Engineer: The target is a DRBM domain-containing protein from Peniophora sp. CBMAI 1063.

Target sequence: MSSEYQEGIDYIMLLNNNLGRTRQLQGFQWQLTQNGPPNAPVHHAIALLNGQVIGHSEGKSRNAAKRRAAFFALVHLRHL

Starting nanobody, numbered sequentially: EVQLVESGGGLVRAGGSLRLSCAASLRTGSLRRYVMGWFRQDPGKEREFVAAIVWSIGITSYPDSVKGRFTISKDNARNAVYLQMNNLKPEDTAVYYCAVQSFSSASRTAEDYWGQGTQVTVSS

Co-folded model of the target and the binder:
């Protein structure tokens, strides 16, 4: 099965469900930031579990970065 | 493809300090979308996260076991990261691995690259 990102999948919800089911939500946090020019900002989403980066992505919007970072976190956790 | 060259391991007394270095060589591209970091491993155990830096924005992160004692930093010109380890304890003894993780919006797969490891031994 390919670990390929697919538009339309709610990876943020899937990640939250996985972390809840495995009792890891207490150790999980998002770190969100942006840089770049105001008319073309680059959004960064960093998924952290017990201090470890388990997913990171850039995006043209905050939610796009979060969705892609959540996808990578799910791959890291071997859920996808 | 990313190649990682580690250095700086060795034998040190408890309470001492050591500085690990890891230089990344990329055939193409840059480290812009990478997370670099350090892991360590005792024989028979899974690798333990030690430190990470998000290359593009310089954000660092550590587990509680080393926070306040270990510091990761980067050098953009050399494509290198460093791990400054202070107040070393015998439980810090391990093989330390440099790692690079690619989380790119152009890539649909997560890829990790690992160095060969460098031994750190902390004696009482």
């Amino acid at each position: 099965m390919s670990s390929e990102y697919q538009e339309g999948i709610d990876y943020i919800m899937l990640l939250n469900n996985n972390l809840g089911r495995t009792r890891q939500l207490q150790g999980f946090q998002w770190q969100l930031t942006q840089n770049g020019p105001p008319n073309a900002p680059v959004h960064h989403a960093i998924a952290l579990l017990n201090g470890q980066v388990i997913g990171h992505s850039e995006g043209k919007s905050r939610n796009a970065a979060k969705r892609r970072a959540a996808f990578f976190a799910l791959v890291h956790l071997r859920h996808l | 493809e990313v190649q990682l060259v580690e250095s700086g391991g060795g034998l040190v007394r408890a309470g001492g300090s050591l500085r690990l270095s890891c230089a990344a060589s990329l055939r193409t591209g840059s480290l812009r979308r990478y997370v670099m970091g350090w892991f360590r491993q005792d024989p028979g155990k899974e690798r333990e996260f030690v430190a990470a830096i998000v290359w593009s924005i310089g954000i660092t992160s550590y587990p509680d076991s080393v926070k306040g004692r270990f510091t990761i930093s980067k050098d953009n010109a050399r494509n290198a990261v460093y791990l400054q380890m202070n107040n070393l304890k015998p439980e810090d003894t391990a093989v330390y691995y440099c790692a690079v993780q690619s989380f790119s919006s152009a890539s649909r797969t997560a890829e990790d690259y690992w160095g060969q490891g460098t031994q750190v031994t902390v004696s009482s």

Analyst: All structures and binding changes here are computed rather than measured, reflecting how a prediction model rates each variant's interface.

Engineer: What happens to the nanobody with A52F in CDR2, plus S104F and T109D in CDR3?

Analyst: The variant is strongly disfavored by the calculation, and no reliable binding pose emerges. Originally, binder Ala52 has no steady contact, while Ser104 and Thr109 only graze target Phe72 and Ser3, respectively. Those sparse contacts don't explain the loss. The starting design remains the current lead.

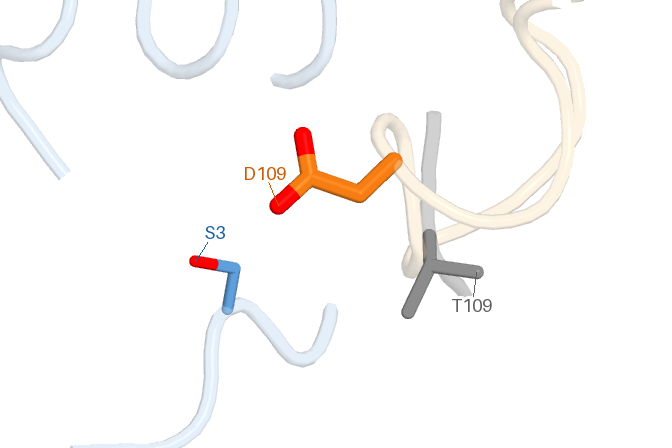
T109D near target Ser3, overlaid on the earlier pose, with the old side chain gray, the new one orange and target residues blue. Throughout, dashed lines are the polar contacts of just the one model drawn; only those that persist from model to model count as bonds in the text.

Engineer: How about I57W alone, in CDR2?

Analyst: It is far inferior by the score. Binder Ile57 rests against His44 on a target strand, and with tryptophan the model cannot place the nanobody confidently. The large indole may not fit where the smaller, branched side chain does.

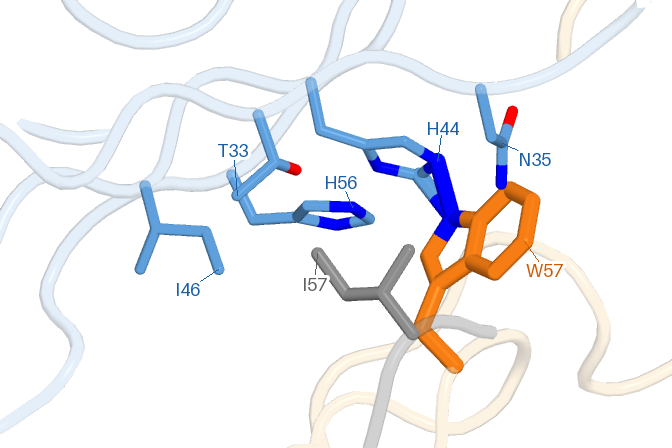
I57W beside target Thr33, Asn35, His44, Ile46 and His56.

Engineer: What about one mutation in each CDR: V35I, V54D and R108D?

Analyst: Together they are predicted to be highly deleterious, leaving the pose uncertain. In the current lead, binder Val35 meets target Val53, Val54 meets target His56, and Arg108 forms a salt bridge with target Glu4. The aspartates could bury a charge and repel Glu4, but their effects aren't separated here.

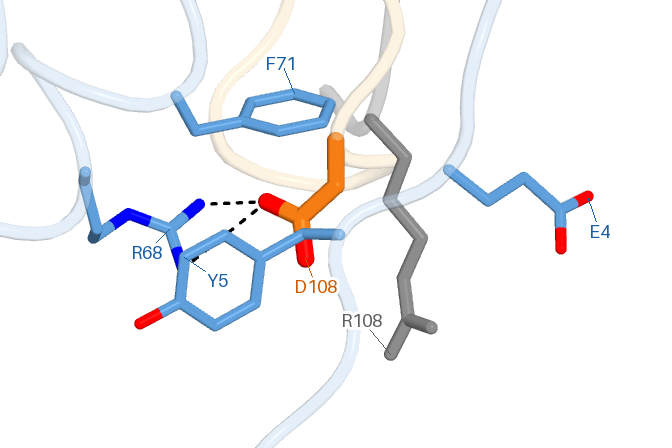
R108D with target Glu4, Tyr5, Arg68 and Phe71.

Engineer: And R32Y in CDR1, with R108W and A110V in CDR3?

Analyst: That variant is far superior by the score and becomes the current lead. Binder Trp108 trades the salt bridge to target Glu4 for packing against target Tyr5 and the helical residues Arg68, Phe71 and Phe72. Binder Val110 brushes target Phe72 and Val75, where alanine has no steady contact, and position 32 stays peripheral. A broad ring covering an aromatic patch is a plausible explanation, although all three mutations share the result.

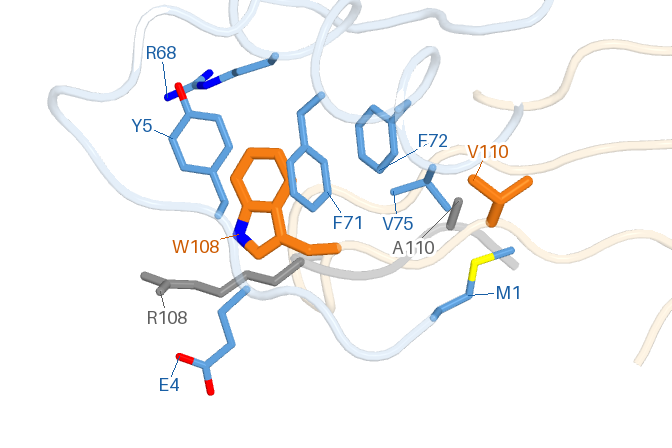
R108W and A110V with target Glu4, Tyr5, Arg68, Phe71, Phe72 and Val75.

Engineer: From there, what do V35I, S61P and S104E do across the three CDRs?

Analyst: They are heavily disfavored by the calculation. Binder Ser61 hydrogen-bonds to the backbone of target Gly51; proline, which cannot donate a hydrogen bond, lies against target Leu48 instead. Binder Ile35 keeps target Val53 and adds His56, while Glu104, like the serine, skims target Phe72. Elsewhere, binder Ile57 gains target Thr33, but Ile59 loses target Ile46. A disturbed CDR2 may outweigh the added contacts.

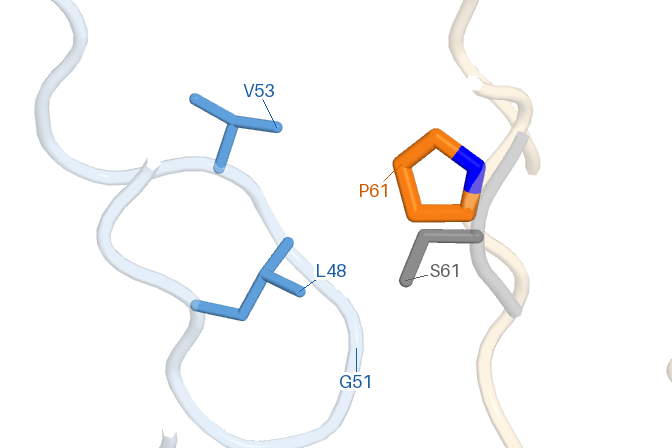
S61P beside target Leu48, Gly51 and Val53.

Engineer: What does R33T do in CDR1?

Analyst: It is predicted to be neutral, so the current lead keeps its arginine. Binder Arg33 forms a salt bridge with target Glu58, whereas threonine only grazes target His56. The bridge seems to contribute little, perhaps because water competes for both charges.

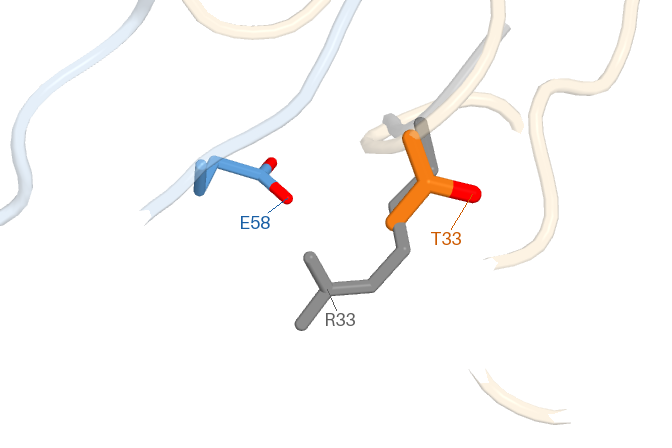
R33T near target Glu58.

Engineer: Suppose I57Y in CDR2 is combined with S104P and S105N in CDR3.

Analyst: The result is much inferior by the score, with no dependable pose. Beforehand, binder Ile57 contacts target His44, Ser104 brushes target Phe72, and Ser105 hydrogen-bonds to target Ser57. Tyrosine may cause the crowding suspected for tryptophan at position 57, though proline could also distort CDR3.

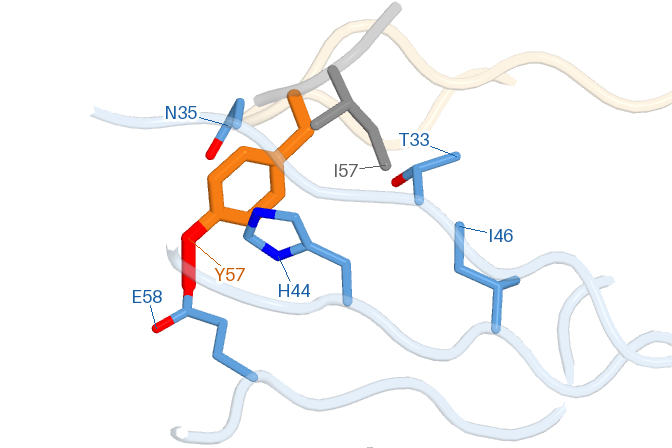
I57Y with target Thr33, Asn35, His44, Ile46 and Glu58.

Engineer: How does D112Y in CDR3 fare?

Analyst: It is predicted to be beneficial and joins the current lead. Binder Asp112 has no consistent partner, while tyrosine reaches far enough to hydrogen-bond to target Gln52. Binder Gln101 also gains a hydrogen bond to the backbone of target Val53. The gain belongs to this mutation, though it could come from the new bonds, the removed charge or a resettled loop.

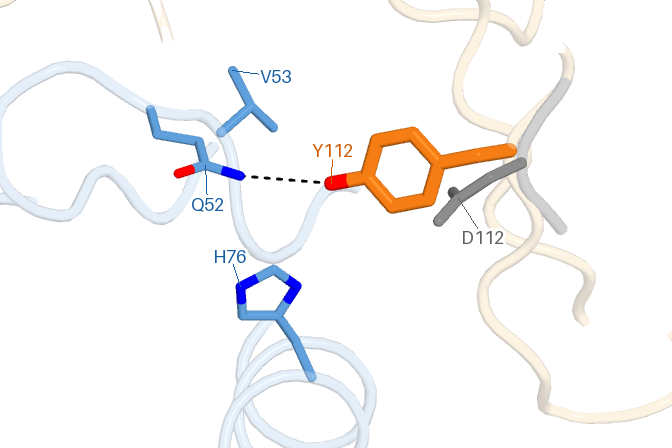
D112Y with target Gln52, Val53 and His76.

Engineer: Staying in CDR3, what about F103K, S104Q and T109E?

Analyst: The calculation strongly disfavors them. Binder Phe103 lies along the target strand from Val53 to His56 and against target Phe72. Lysine keeps Phe72 and hydrogen-bonds to the His56 backbone, but gives up the strand packing. Binder positions 104 and 109 lose their faint contacts, Val54 loses target His56, and Trp108 loses target Tyr5 and Arg68. This suggests that the phenyl ring helps seat the wider interface, although its replacement isn't tested alone.

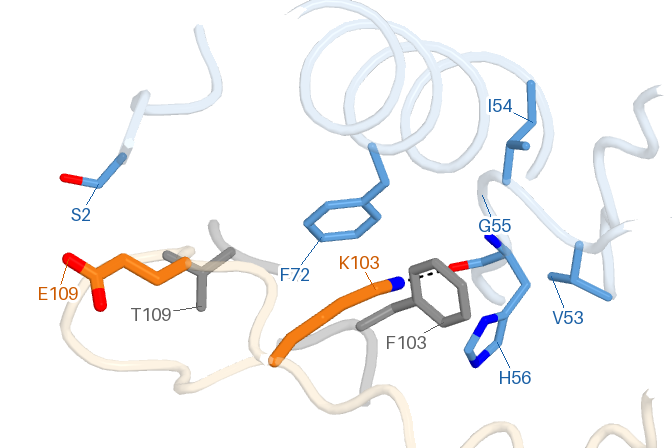
F103K and T109E with target Ser2, Val53 through His56, and Phe72.

Engineer: What is the effect of S61R by itself in CDR2?

Analyst: It is inferior by the score. Binder Arg61 hydrogen-bonds to target Gln31 and leans on Leu48, and binder Tyr32 gains a bond to target Glu58. However, the serine's packing and backbone hydrogen bond at target Gly51 disappear. As with proline, reaching Leu48 apparently doesn't replace the close fit of a small polar residue against that loop.

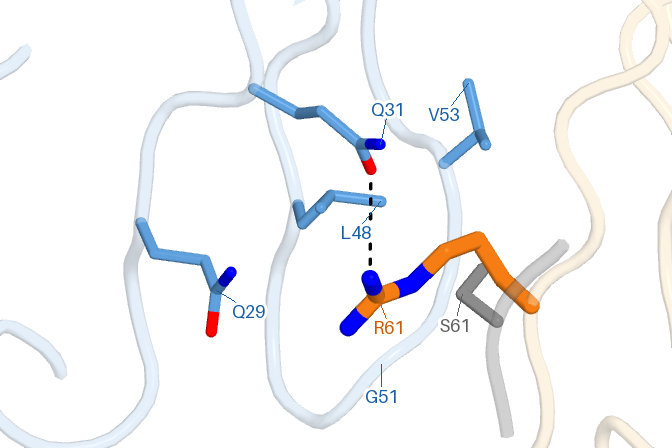
S61R with target Gln29, Gln31, Leu48, Gly51 and Val53.

Engineer: And V54D in the same loop, this time alone?

Analyst: It is predicted to be severely deleterious, and the model finds no convincing pose. Binder Val54 nestles against target Ile46 and His56. Aspartate probably pays too much to shed its water there, which could also account for the earlier loss involving this mutation.

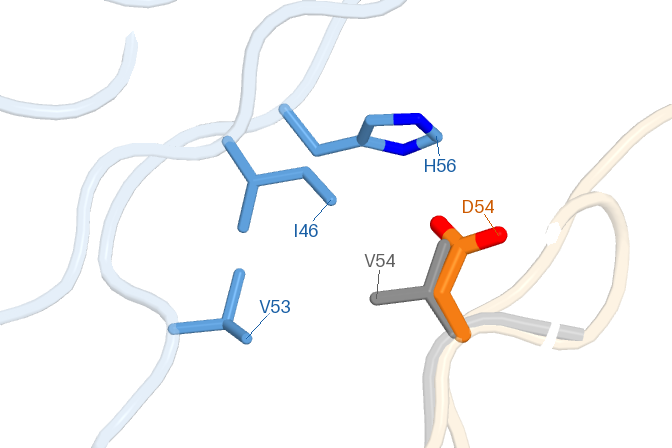
V54D overlaid on the earlier pose, with target Ile46, Val53 and His56.

Engineer: What comes of Y32R in CDR1, with S105R and V110L in CDR3?

Analyst: The variant is about level by the score, so the current lead stands. Binder Arg32 turns a glancing contact into a salt bridge with target Glu58. Binder Arg105, replacing a lightly engaged serine, bonds to the Glu58 backbone and lies against target Arg68 and Phe72, bringing two positive charges close. Leucine shifts binder position 110 from target Phe72 and Val75 to His76, and binder Val35 adds target His56. Gains and costs may cancel.

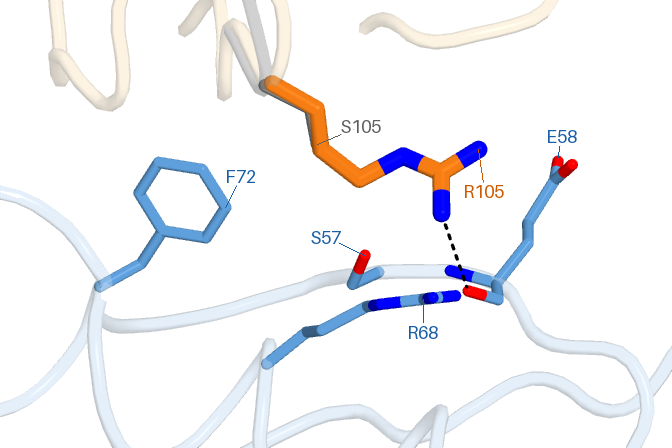
S105R with target Ser57, Glu58, Arg68 and Phe72.

Engineer: How about I57A and S61D in CDR2, plus S105L in CDR3?

Analyst: That combination is sharply disfavored by the calculation, and its placement is unreliable. Binder Ile57 spans target Thr33, Asn35, His44 and Ile46, a surface alanine is probably too short to cover. Aspartate puts a charge where binder Ser61 meets target Gly51, while Ser105 has only light contacts to lose. Any of the three could contribute.

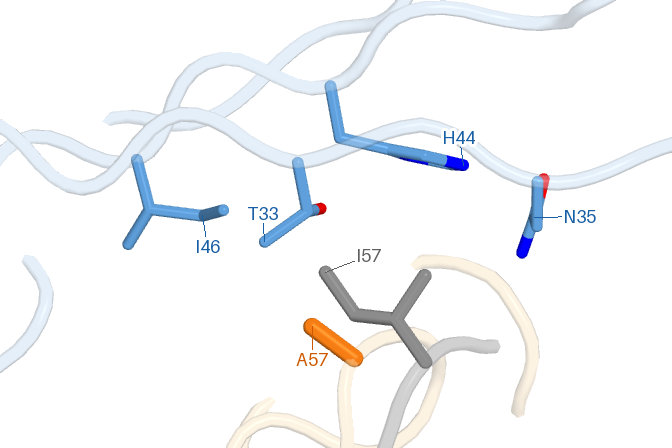
I57A with target Thr33, Asn35, His44 and Ile46.

Engineer: What if CDR3 takes F103Y with the reversions W108R and V110A?

Analyst: It comes out far inferior by the score. Binder Arg108 merely grazes target Ser3, leaving the aromatic patch that tryptophan covers. Binder Ala110 only skims target Val75, where valine engages both it and Phe72. Binder Tyr103 bonds to the backbone of target Ile54 but loses Val53 and His56. Binder Gln101 also loses its hydrogen bond, though Tyr112 gains target His76. Reduced hydrophobic coverage is the likely cost.

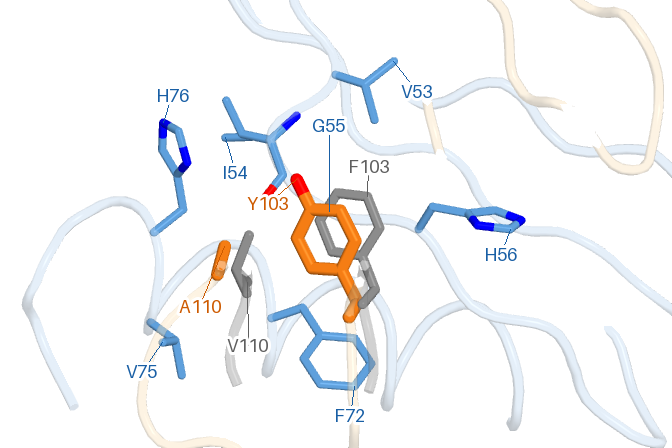
F103Y and V110A with target Val53 through His56, Phe72, Val75 and His76.

Engineer: Back in CDR1, what about Y32N?

Analyst: The calculation neither favors nor disfavors it, and tyrosine stays. Binder Tyr32 makes only passing contact with target Asn35, His44 and Glu58, and asparagine has no steady partner. That suggests the earlier gain involving R32Y owes more to its CDR3 companions.

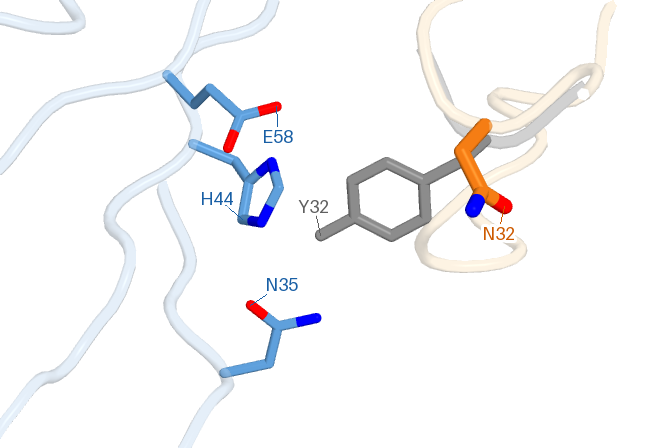
Y32N near target Asn35, His44 and Glu58.

Engineer: How do Q101I, S105R and V110I do together in CDR3?

Analyst: They are favored by the calculation, and all enter the current lead. Binder Ile110 keeps target Phe72 and Val75 while adding His76, which the earlier leucine reaches only at their expense. Binder Arg105 again replaces serine's light contacts with packing against target Arg68 and Phe72, despite the like charges. Binder Ile101 loses glutamine's bond to target Val53 and has no steady contact. Fuller coverage of the helix may explain the gain, but no mutation is isolated.

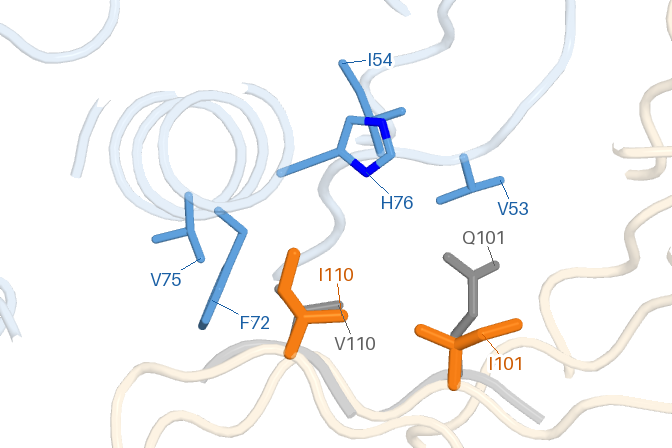
V110I and Q101I with target Val53, Ile54, Phe72, Val75 and His76.

Engineer: What about I101R, R105D and W108R in that loop?

Analyst: The set is predicted to be very deleterious. Binder Arg101 gains a hydrogen bond to target His76, Asp105 forms a salt bridge with target Arg68, and Tyr112 recovers a bond to target Gln52 that the current lead lacks. Yet binder Arg108 only brushes the target, position 105 loses its packing, and Ile110 loses target His76. The polar gains apparently cannot repay the lost packing.

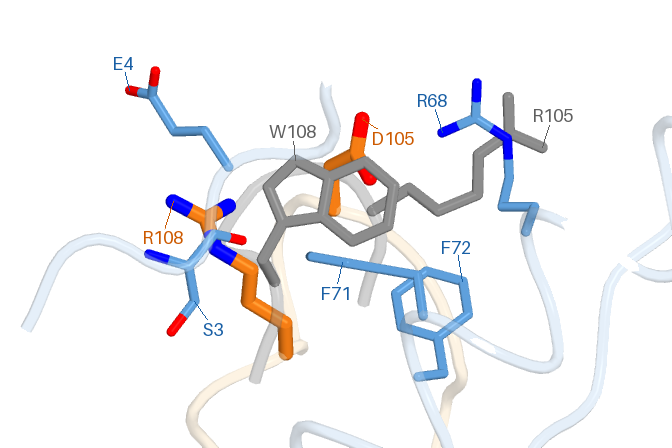
W108R and R105D with target Ser3, Glu4, Arg68, Phe71 and Phe72, the old binder overlaid on the new pose.

Engineer: And A52V in CDR2, with R105F and I110L in CDR3?

Analyst: The variant is greatly inferior by the score and has no trustworthy pose. In the current lead, binder Ala52 just reaches target Val53, while Arg105 and Ile110 sit against the target helix. Both variants that enlarge position 52 lose their pose, hinting at limited room, but both carry other mutations, so the cause is unresolved.

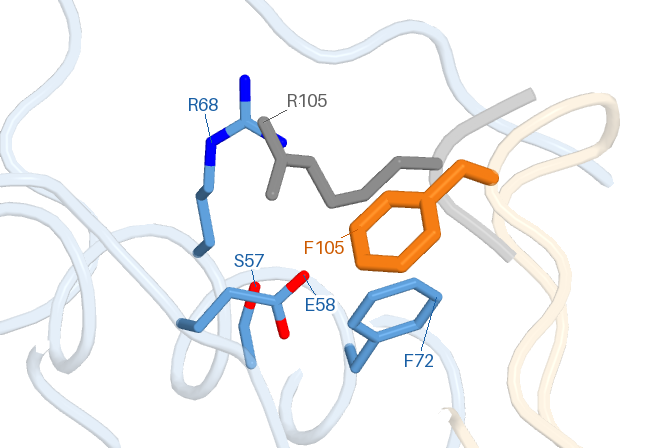
R105F with target Ser57, Glu58, Arg68 and Phe72.

Engineer: Which design is best overall?

Analyst: The one carrying R32Y, Q101I, S105R, R108W, A110I and D112Y relative to the start. It is far superior to the starting nanobody by the score, and its interface is confidently predicted.

Final sequence: EVQLVESGGGLVRAGGSLRLSCAASLRTGSLYRYVMGWFRQDPGKEREFVAAIVWSIGITSYPDSVKGRFTISKDNARNAVYLQMNNLKPEDTAVYYCAVISFSRASWTIEYYWGQGTQVTVSS

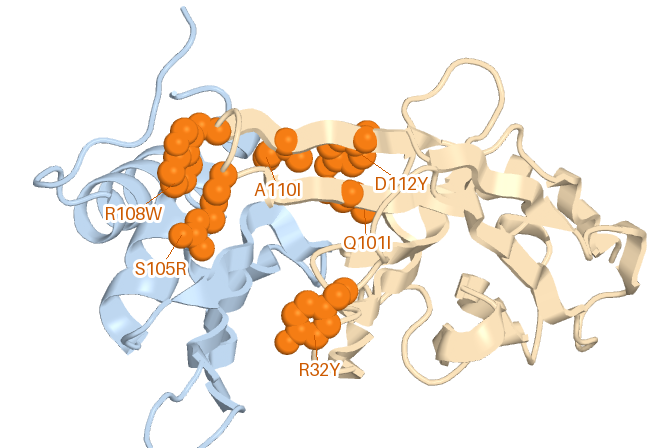
The whole final complex, with the target pale blue, the binder pale orange and side chains that differ from the start as orange spheres.

Engineer: So what does this target want from a binder?

Analyst: The predictions favor hydrophobic coverage of its helix and neighboring strands. In the binder's CDR3, that means phenylalanine at 103 between strand and helix, tryptophan at 108 over target Tyr5, Arg68, Phe71 and Phe72, and isoleucine at 110 along target Phe72, Val75 and His76. Those preferences are inferred from combined mutations. Tyrosine at 112 is favored on its own, and arginine at 105 is accommodated despite the nearby positive charge.

On the strands, the predictions favor keeping the binder's branched aliphatic Val54 and Ile57, with small, polar Ser61 bonding to the target's loop at Gly51. Binder Val35, Ile59 and the framework residues Phe39 and Phe49 complete that surface, while positions 32 and 33 tolerate the changes tried.

The calculations argue against aspartate at binder position 54, bulky aromatics at 57, replacing Ser61 and, less directly, charged residues at 103 or 108. Extra salt bridges and hydrogen bonds are not favored here when the variant gives up its central packing.